# Fitting a minibinder to a bacterial HPr domain

The target is a bacterial HPr domain-containing protein: MVSLGNQDCVKSVIVANVYGLHARPAAEFVKLASKFESEILVRKDTLEVNGKSIMGVMMLAAERGSTIHIRARGTDAQQAVEALVRLVADGFGEAYS

The starting binder is an 80-residue minibinder: QSFRELIERRIDDDSPEMNRIIRSILEAYLHDLGVEEVSERTIRRLIRRVRRLYRREGDLEAVFEEVAREARRERDAAQQ

The two are predicted to dock like this:
């Protein structure tokens, strides 16, 4: 459901896949994030990166078991956060691909 | 971003460690563009291309994007 105004949503998620946010998972995250109009930021500890940037997401270096915070701001922010949290929690399809 | 700065300061370092890092980043950009299987010879050439282009342009993300697009164009031309 598209909101009438900008939303600012944030959710935390634990990285579940064995090798974390390395090359393939990072590309998959960015591909999904890029489908949303909202600005997307991803934070681990004190490092915050652009969630639509492959370089940024890889620089997060989030390992299995890491908690990351996905923040979205825009008209589809809640949908973006929910989709990205699901992708991360599902382990980027590595168990199902 | 300290990891970005590390890469930028050491991008010309021809060590196995730096080559693996540059390769990993390249593979992410190639995967994003649907370029799946790339030979070892091609990967080594693309790593050299990244270094050359970075020396001239100095924008790490733009360099990886351009090199990955070059690789896709070459694959598409070879497949017709």
């Amino acid at each position: 459901m598209v909101s009438l105004g900008n939303q600012d949503c944030v959710k935390s998620v634990i990285v579940a896949n064995v090798y974390g946010l390395h090359a393939r998972p990072a590309a998959e995250f960015v591909k999904l994030a890029s489908k949303f109009e909202s600005e997307i930021l991803v934070r681990k500890d004190t490092l915050e990166v652009n969630g639509k940037s492959i370089m940024g997401v890889m620089m997060l270096a989030a390992e299995r078991g890491s908690t990351i915070h996905i923040r979205a701001r825009g008209t589809d922010a809640q949908q973006a956060v929910e989709a990205l949290v699901r992708l991360v929690a599902d382990g980027f399809g590595e168990a199902y691909s | 971003q300290s990891f970005r700065e590390l890469i930028e300061r050491r991008i010309d370092d021809d060590s196995p460690e730096m080559n693996r890092i540059i390769r990993s980043i390249l593979e992410a950009y190639l995967h994003d563009l649907g370029v799946e299987e790339v030979s070892e010879r091609t990967i080594r050439r693309l790593i050299r291309r990244v270094r050359r282009l970075y020396r001239r342009e100095g924008d790490l993300e733009a360099v990886f994007e351009e090199v990955a697009r070059e690789a896709r164009r070459e694959r598409d031309a070879a497949q017709q």

The site on the target is mostly helical. One stretch supplies Ala23, Arg24, Ala27, Val30 and Lys31, and another supplies Ile54, Met55, Met58 and Met59, flanked by loop residues Ser53 and Ala61. Every structure and binding effect here is a computational prediction, with no experimental measurement behind it.

Each variant is built on the current lead, the best design so far, and compared with it. Changes are always to the binder. The first lead is the starting design, which the modelling cannot place reliably on the target.

## p.Tyr29Trp

The p.Tyr29Trp variant is predicted to engage the target less strongly than the starting design. It puts a larger aromatic ring in helix 2, but neither version settles into a dependable pose, so contacts cannot explain the difference. Tyr29 stays.

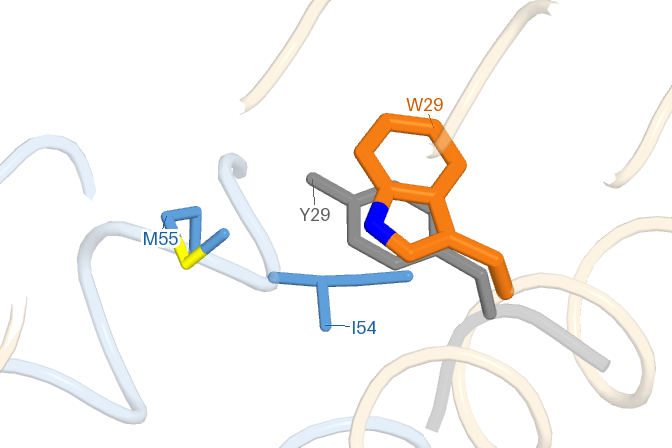
Binder change p.Tyr29Trp with target Ile54 and Met55, showing the old side chain in gray, the new one in orange and target residues in blue. These views use one predicted model apiece and draw its polar contacts as dashes; some don't hold up in repeat predictions, and the text doesn't count them.

## p.Glu36Asn + p.Phe64Val

With p.Glu36Asn + p.Phe64Val in the binder, predicted affinity falls. A loop loses a negative charge and helix 4 loses an aromatic ring. The pose remains uncertain, neither change can be singled out, and both are dropped.

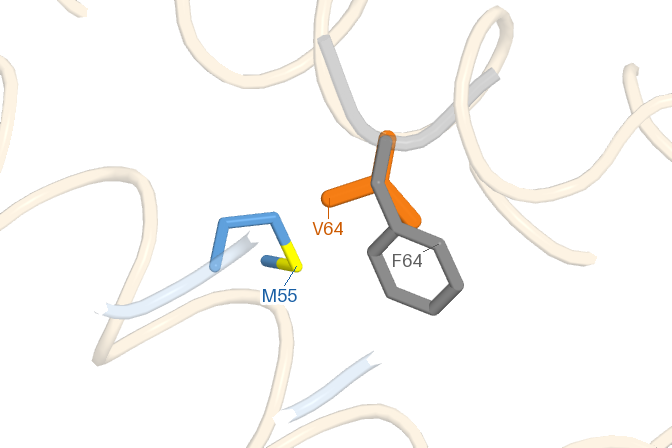
p.Phe64Val with target Met55, the old binder superimposed on the new pose.

## p.Gln1Lys + p.Ile7Lys

The computed effect of p.Gln1Lys + p.Ile7Lys on binding is negative. Both add positive charge, at the N-terminus and in helix 1, but there is still no trustworthy interface to interpret. The starting design remains the lead.

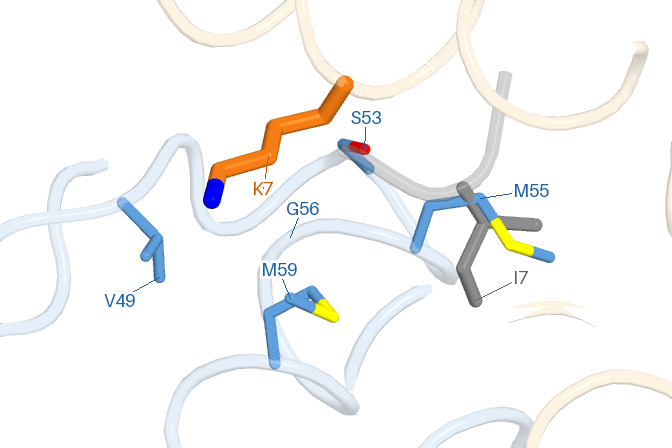
p.Ile7Lys with target Val49, Ser53, Met55, Gly56 and Met59, the old binder superimposed on the new pose.

## p.His31Leu

The complex with p.His31Leu is predicted to be far tighter than with the starting design. A well-defined pose now appears, with the binder's Leu31, in helix 2, resting against the target's Ala23 and Arg24. Leucine probably suits this spot better than polar histidine because it can cover both alanine's methyl group and the hydrocarbon stem of arginine. This variant becomes the current lead.

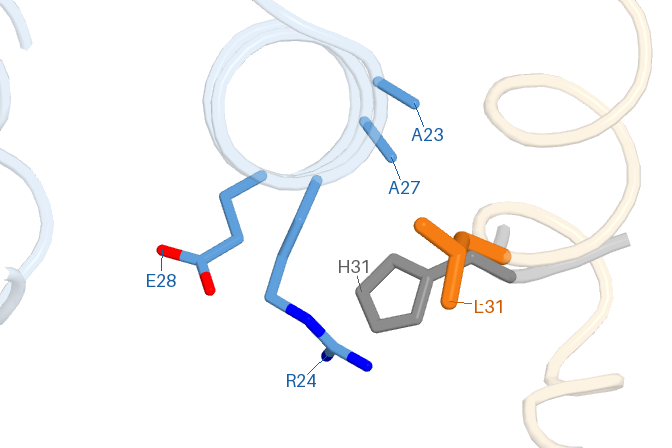
p.His31Leu with target Ala23, Arg24, Ala27 and Glu28.

## p.Phe3Leu

Variant p.Phe3Leu brings a large gain in predicted affinity. Position 3, in helix 1, touches the target's Met59 both before and after. The new contacts are elsewhere: binder Gln1 reaches target Leu47, and binder Tyr29 meets target Met55. The smaller side chain may let the helices settle more snugly while staying hydrophobic. Leu3 is carried forward.

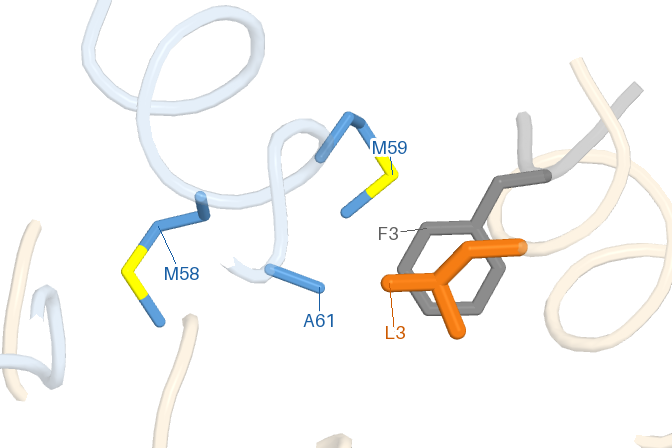
p.Phe3Leu with target Met58, Met59 and Ala61.

## p.Ile25Trp

The p.Ile25Trp variant is expected to engage the target far less strongly than the current lead. Ile25, in helix 2, lies against the target's Met55, and with tryptophan there the binder no longer has a reliable pose. The double ring is probably too bulky for the space. Ile25 stays.

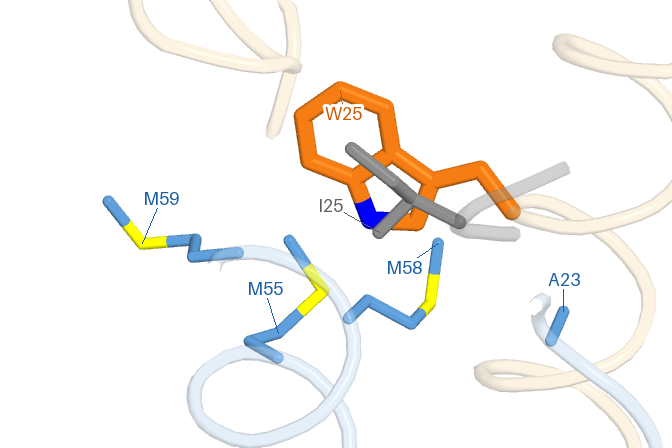
p.Ile25Trp with target Ala23, Met55, Met58 and Met59.

## p.Ile25Leu

When you put p.Ile25Leu into the binder, predicted affinity roughly holds. Leucine keeps the contact with the target's Met55 and also reaches Met58, with no clear benefit. The position seems to accept either branching pattern in a hydrophobic side chain of this size. The lead keeps Ile25.

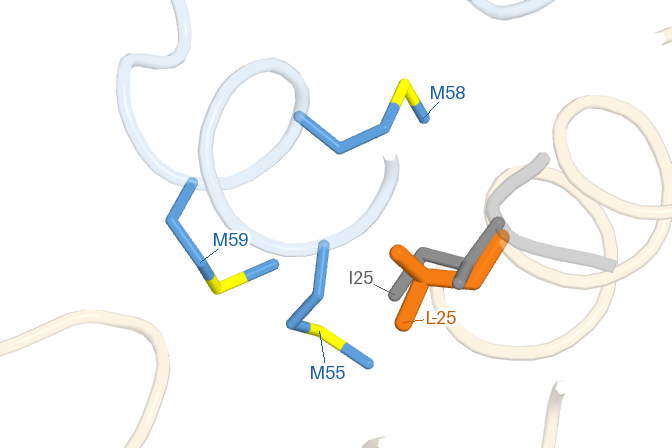
p.Ile25Leu with target Met55, Met58 and Met59.

## p.Glu36Phe + p.Glu61Met

The modelled effect of p.Glu36Phe + p.Glu61Met is strongly negative. In the current lead, the loop residue Glu36 forms a salt bridge with the target's Arg24, while Glu61 in helix 4 leans on the target's Met55. Making both hydrophobic leaves the pose uncertain. Losing the charge pair is a plausible cause, though either change could be responsible. Both glutamates stay.

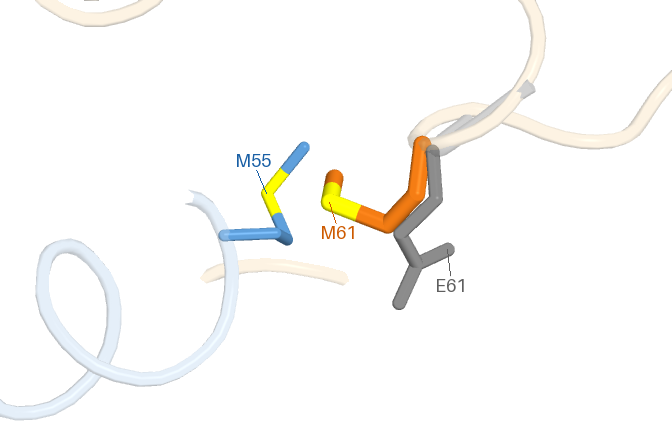
p.Glu61Met with target Met55, the variant superimposed on the earlier design's pose.

## p.Tyr29Leu

The complex with p.Tyr29Leu is computed to be looser than with the current lead. Tyr29 sits against the target's Ile54 and Met55 and hydrogen-bonds to the Met55 backbone, whereas leucine keeps only Ile54. Elsewhere, binder Leu31 gains target Ala27 and binder Gln1 loses target Leu47. Tyrosine's reach and hydroxyl both seem useful, and it stays.

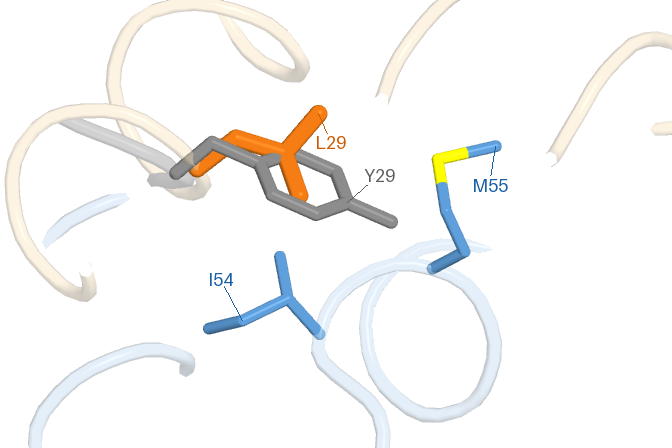
p.Tyr29Leu with target Ile54 and Met55.

## p.Ile7Thr

Variant p.Ile7Thr shows a large loss in predicted affinity. Ile7 in helix 1 touches the target's Met59, but threonine makes no lasting contact with the target. Binder Leu3 picks up target Met58, while binder Gln1 again loses target Leu47. A short, polar side chain is probably a poor partner for methionine, and Ile7 is kept.

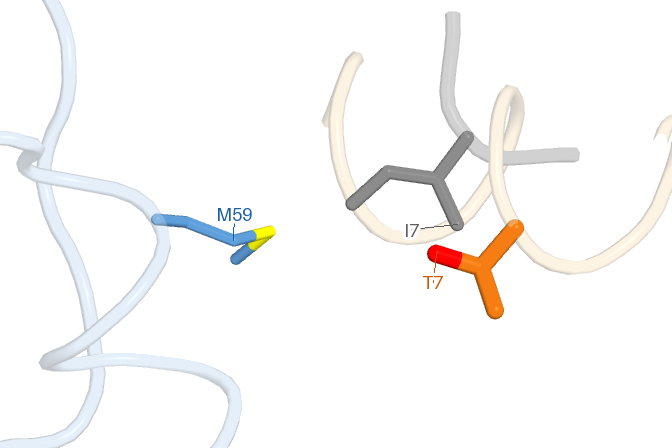
p.Ile7Thr with target Met59.

## p.Ile22Leu + p.Asp32Phe

The p.Ile22Leu + p.Asp32Phe variant is predicted to engage the target more strongly than the current lead. Both changes are in helix 2. Position 22 has no persistent target contact with either residue. Asp32 touches only the target's Ile54, while Phe32 spreads across Val30, Lys31 and Ile54. The binder's Leu31 also gains a backbone hydrogen bond to the target's Lys31.

An aromatic ring should suit this largely nonpolar patch better than a carboxylate. Still, the changes arrive together, so a contribution from Leu22 cannot be excluded. Both enter the new lead.

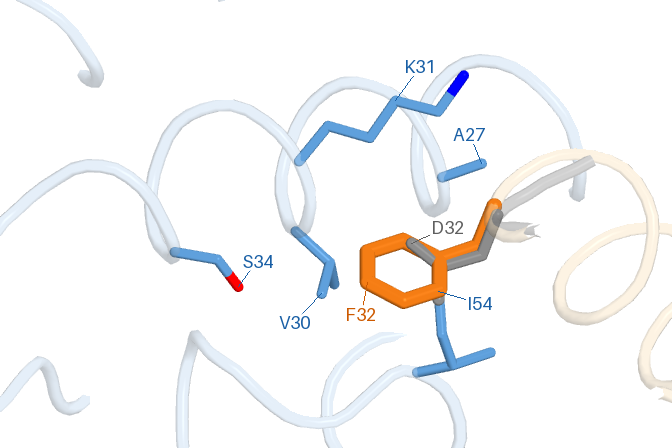
p.Asp32Phe with target Ala27, Val30, Lys31, Ser34 and Ile54.

## p.Ile25Ser

With p.Ile25Ser, predicted affinity falls sharply. In the current lead, Ile25 contacts the target's Met55 and Met59, but serine only grazes Met58. Binder Leu3 gains target Met55, yet Ile7 loses target Met59 and Tyr29 loses its hydrogen bond. Together with the tryptophan and leucine variants, this suggests that position 25 needs a medium-sized hydrophobic residue, which may also help seat other contacts. Ile25 stays.

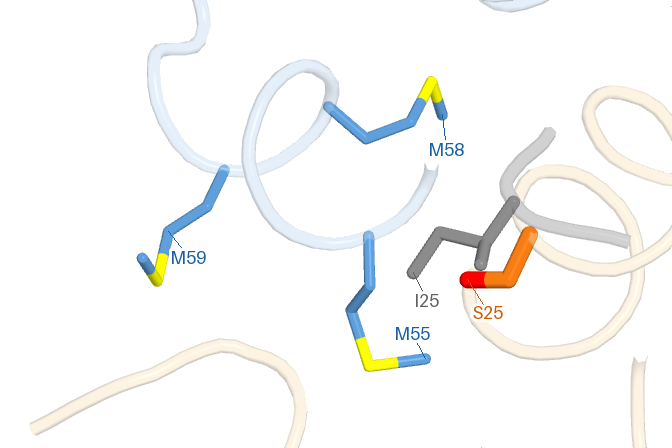
p.Ile25Ser with target Met55, Met58 and Met59.

## p.Phe32Pro

The computed effect of p.Phe32Pro on binding is strongly negative. Proline touches the target's Ala27 in place of Val30, Lys31 and Ile54, and the backbone hydrogen bond from binder Leu31 disappears. Proline is short and lacks the amide hydrogen used in helical bonding, so it probably both uncovers the patch and distorts helix 2. Phe32 is kept.

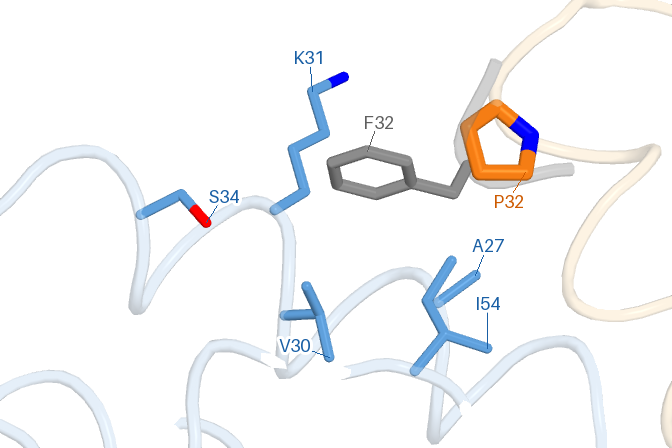
p.Phe32Pro with target Ala27, Val30, Lys31, Ser34 and Ile54.

## p.Tyr29Met

The complex with p.Tyr29Met is expected to be looser than with the current lead. Methionine preserves the contacts with the target's Ile54 and Met55, but not the hydrogen bond to the Met55 backbone. Tryptophan, leucine and methionine all lack tyrosine's hydroxyl and all fare worse, which suggests that bond matters, although ring shape may count too. Tyr29 stays.

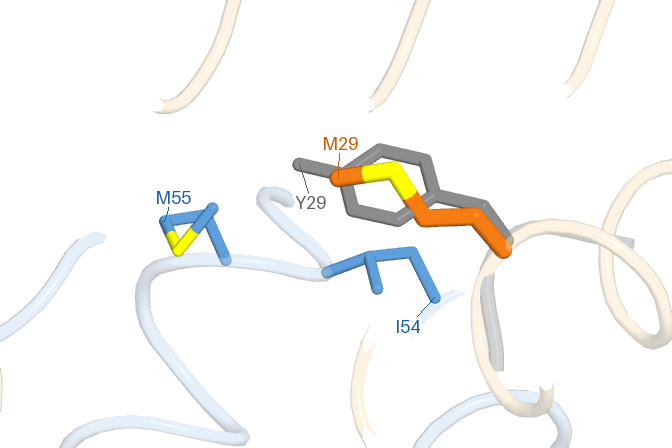
p.Tyr29Met with target Ile54 and Met55.

## p.Leu3Asn + p.Phe32Leu

Variant p.Leu3Asn + p.Phe32Leu gives a loss in predicted affinity. Asn3 trades hydrophobic contact with the target's Met59 for a hydrogen bond to its backbone. Leu32 still touches target Val30, Lys31 and Ile54, and binder Ala28 gains Ile54, but binder Leu31 loses its backbone hydrogen bond. Reduced nonpolar coverage at either position could explain the result. Neither change is kept.

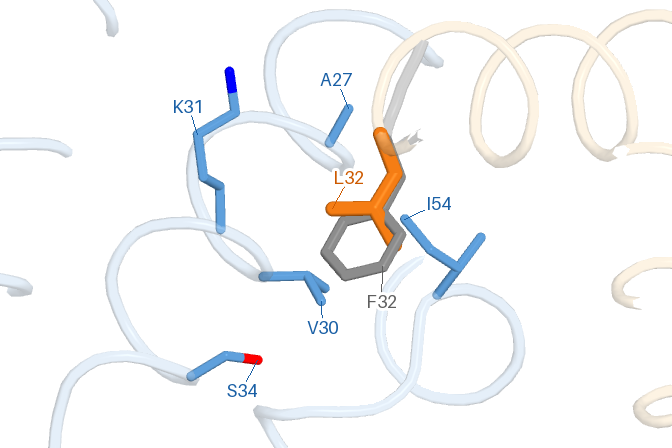
p.Phe32Leu with target Ala27, Val30, Lys31, Ser34 and Ile54.

## p.Glu36Arg + p.Phe64Trp

The p.Glu36Arg + p.Phe64Trp variant is predicted to engage the target less strongly than the current lead. Arg36 gives up the salt bridge to the target's Arg24 and finds no stable partner. Trp64 touches target Met55 just as Phe64 does, and binder Arg4 gains target Met59. The charge reversal is a reasonable suspect, but the larger ring may share the cost. Both changes are dropped.

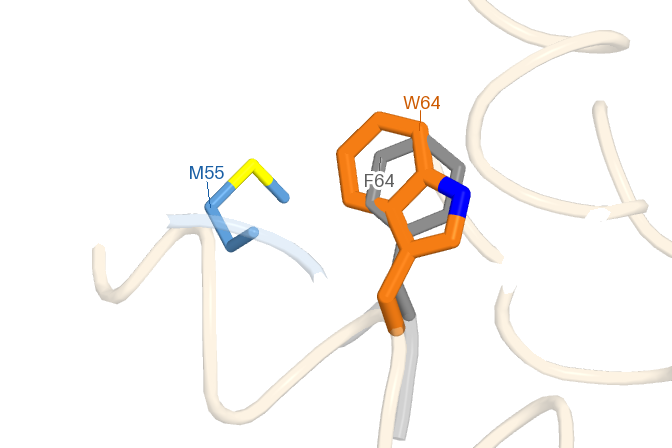
p.Phe64Trp with target Met55.

## The resulting binder

The best design overall carries p.Phe3Leu + p.Ile22Leu + p.His31Leu + p.Asp32Phe. It is predicted to bind far more strongly than the starting design, with a confidently modelled interface.

Its sequence is: QSLRELIERRIDDDSPEMNRILRSILEAYLLFLGVEEVSERTIRRLIRRVRRLYRREGDLEAVFEEVAREARRERDAAQQ

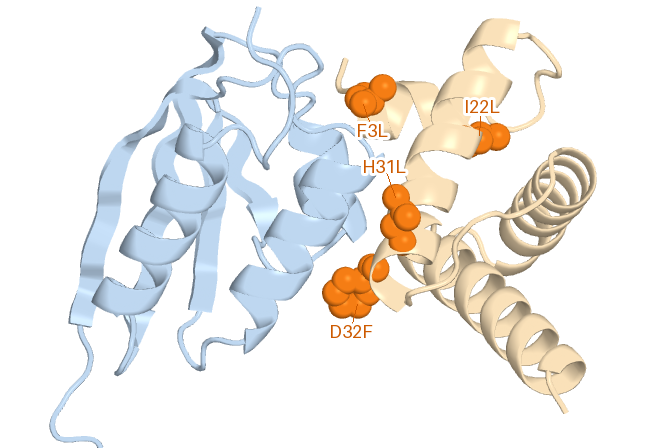
The whole final complex, with the target in pale blue, the binder in pale orange and side chains that differ from the start as orange spheres.

## What this target wants

The predictions favor hydrophobic coverage of the target's methionines, with side chains of the right size. From binder helix 1, Leu3 and Ile7 meet Met59. Helix 2 does best with isoleucine or leucine at position 25, and its Ala28 sits against target Ala23 and Met58. In helix 4, Leu60, Glu61 and Phe64 gather around target Met55, though their individual contributions are untested.

Farther along helix 2, the models prefer leucine at position 31, against target Ala23 and Arg24, and phenylalanine at 32, across target Val30, Lys31 and Ile54. The favored designs also keep well-placed polar groups: Tyr29 bonds to the target's Met55 backbone, Glu61 to Ser53, and Glu36 pairs with Arg24. Every variant replacing Glu36 fares worse, although each carries a second change.

The predictions argue against polar residues at binder positions 7 and 25, a bulky ring at 25, proline at 32, and giving up the tyrosine at 29.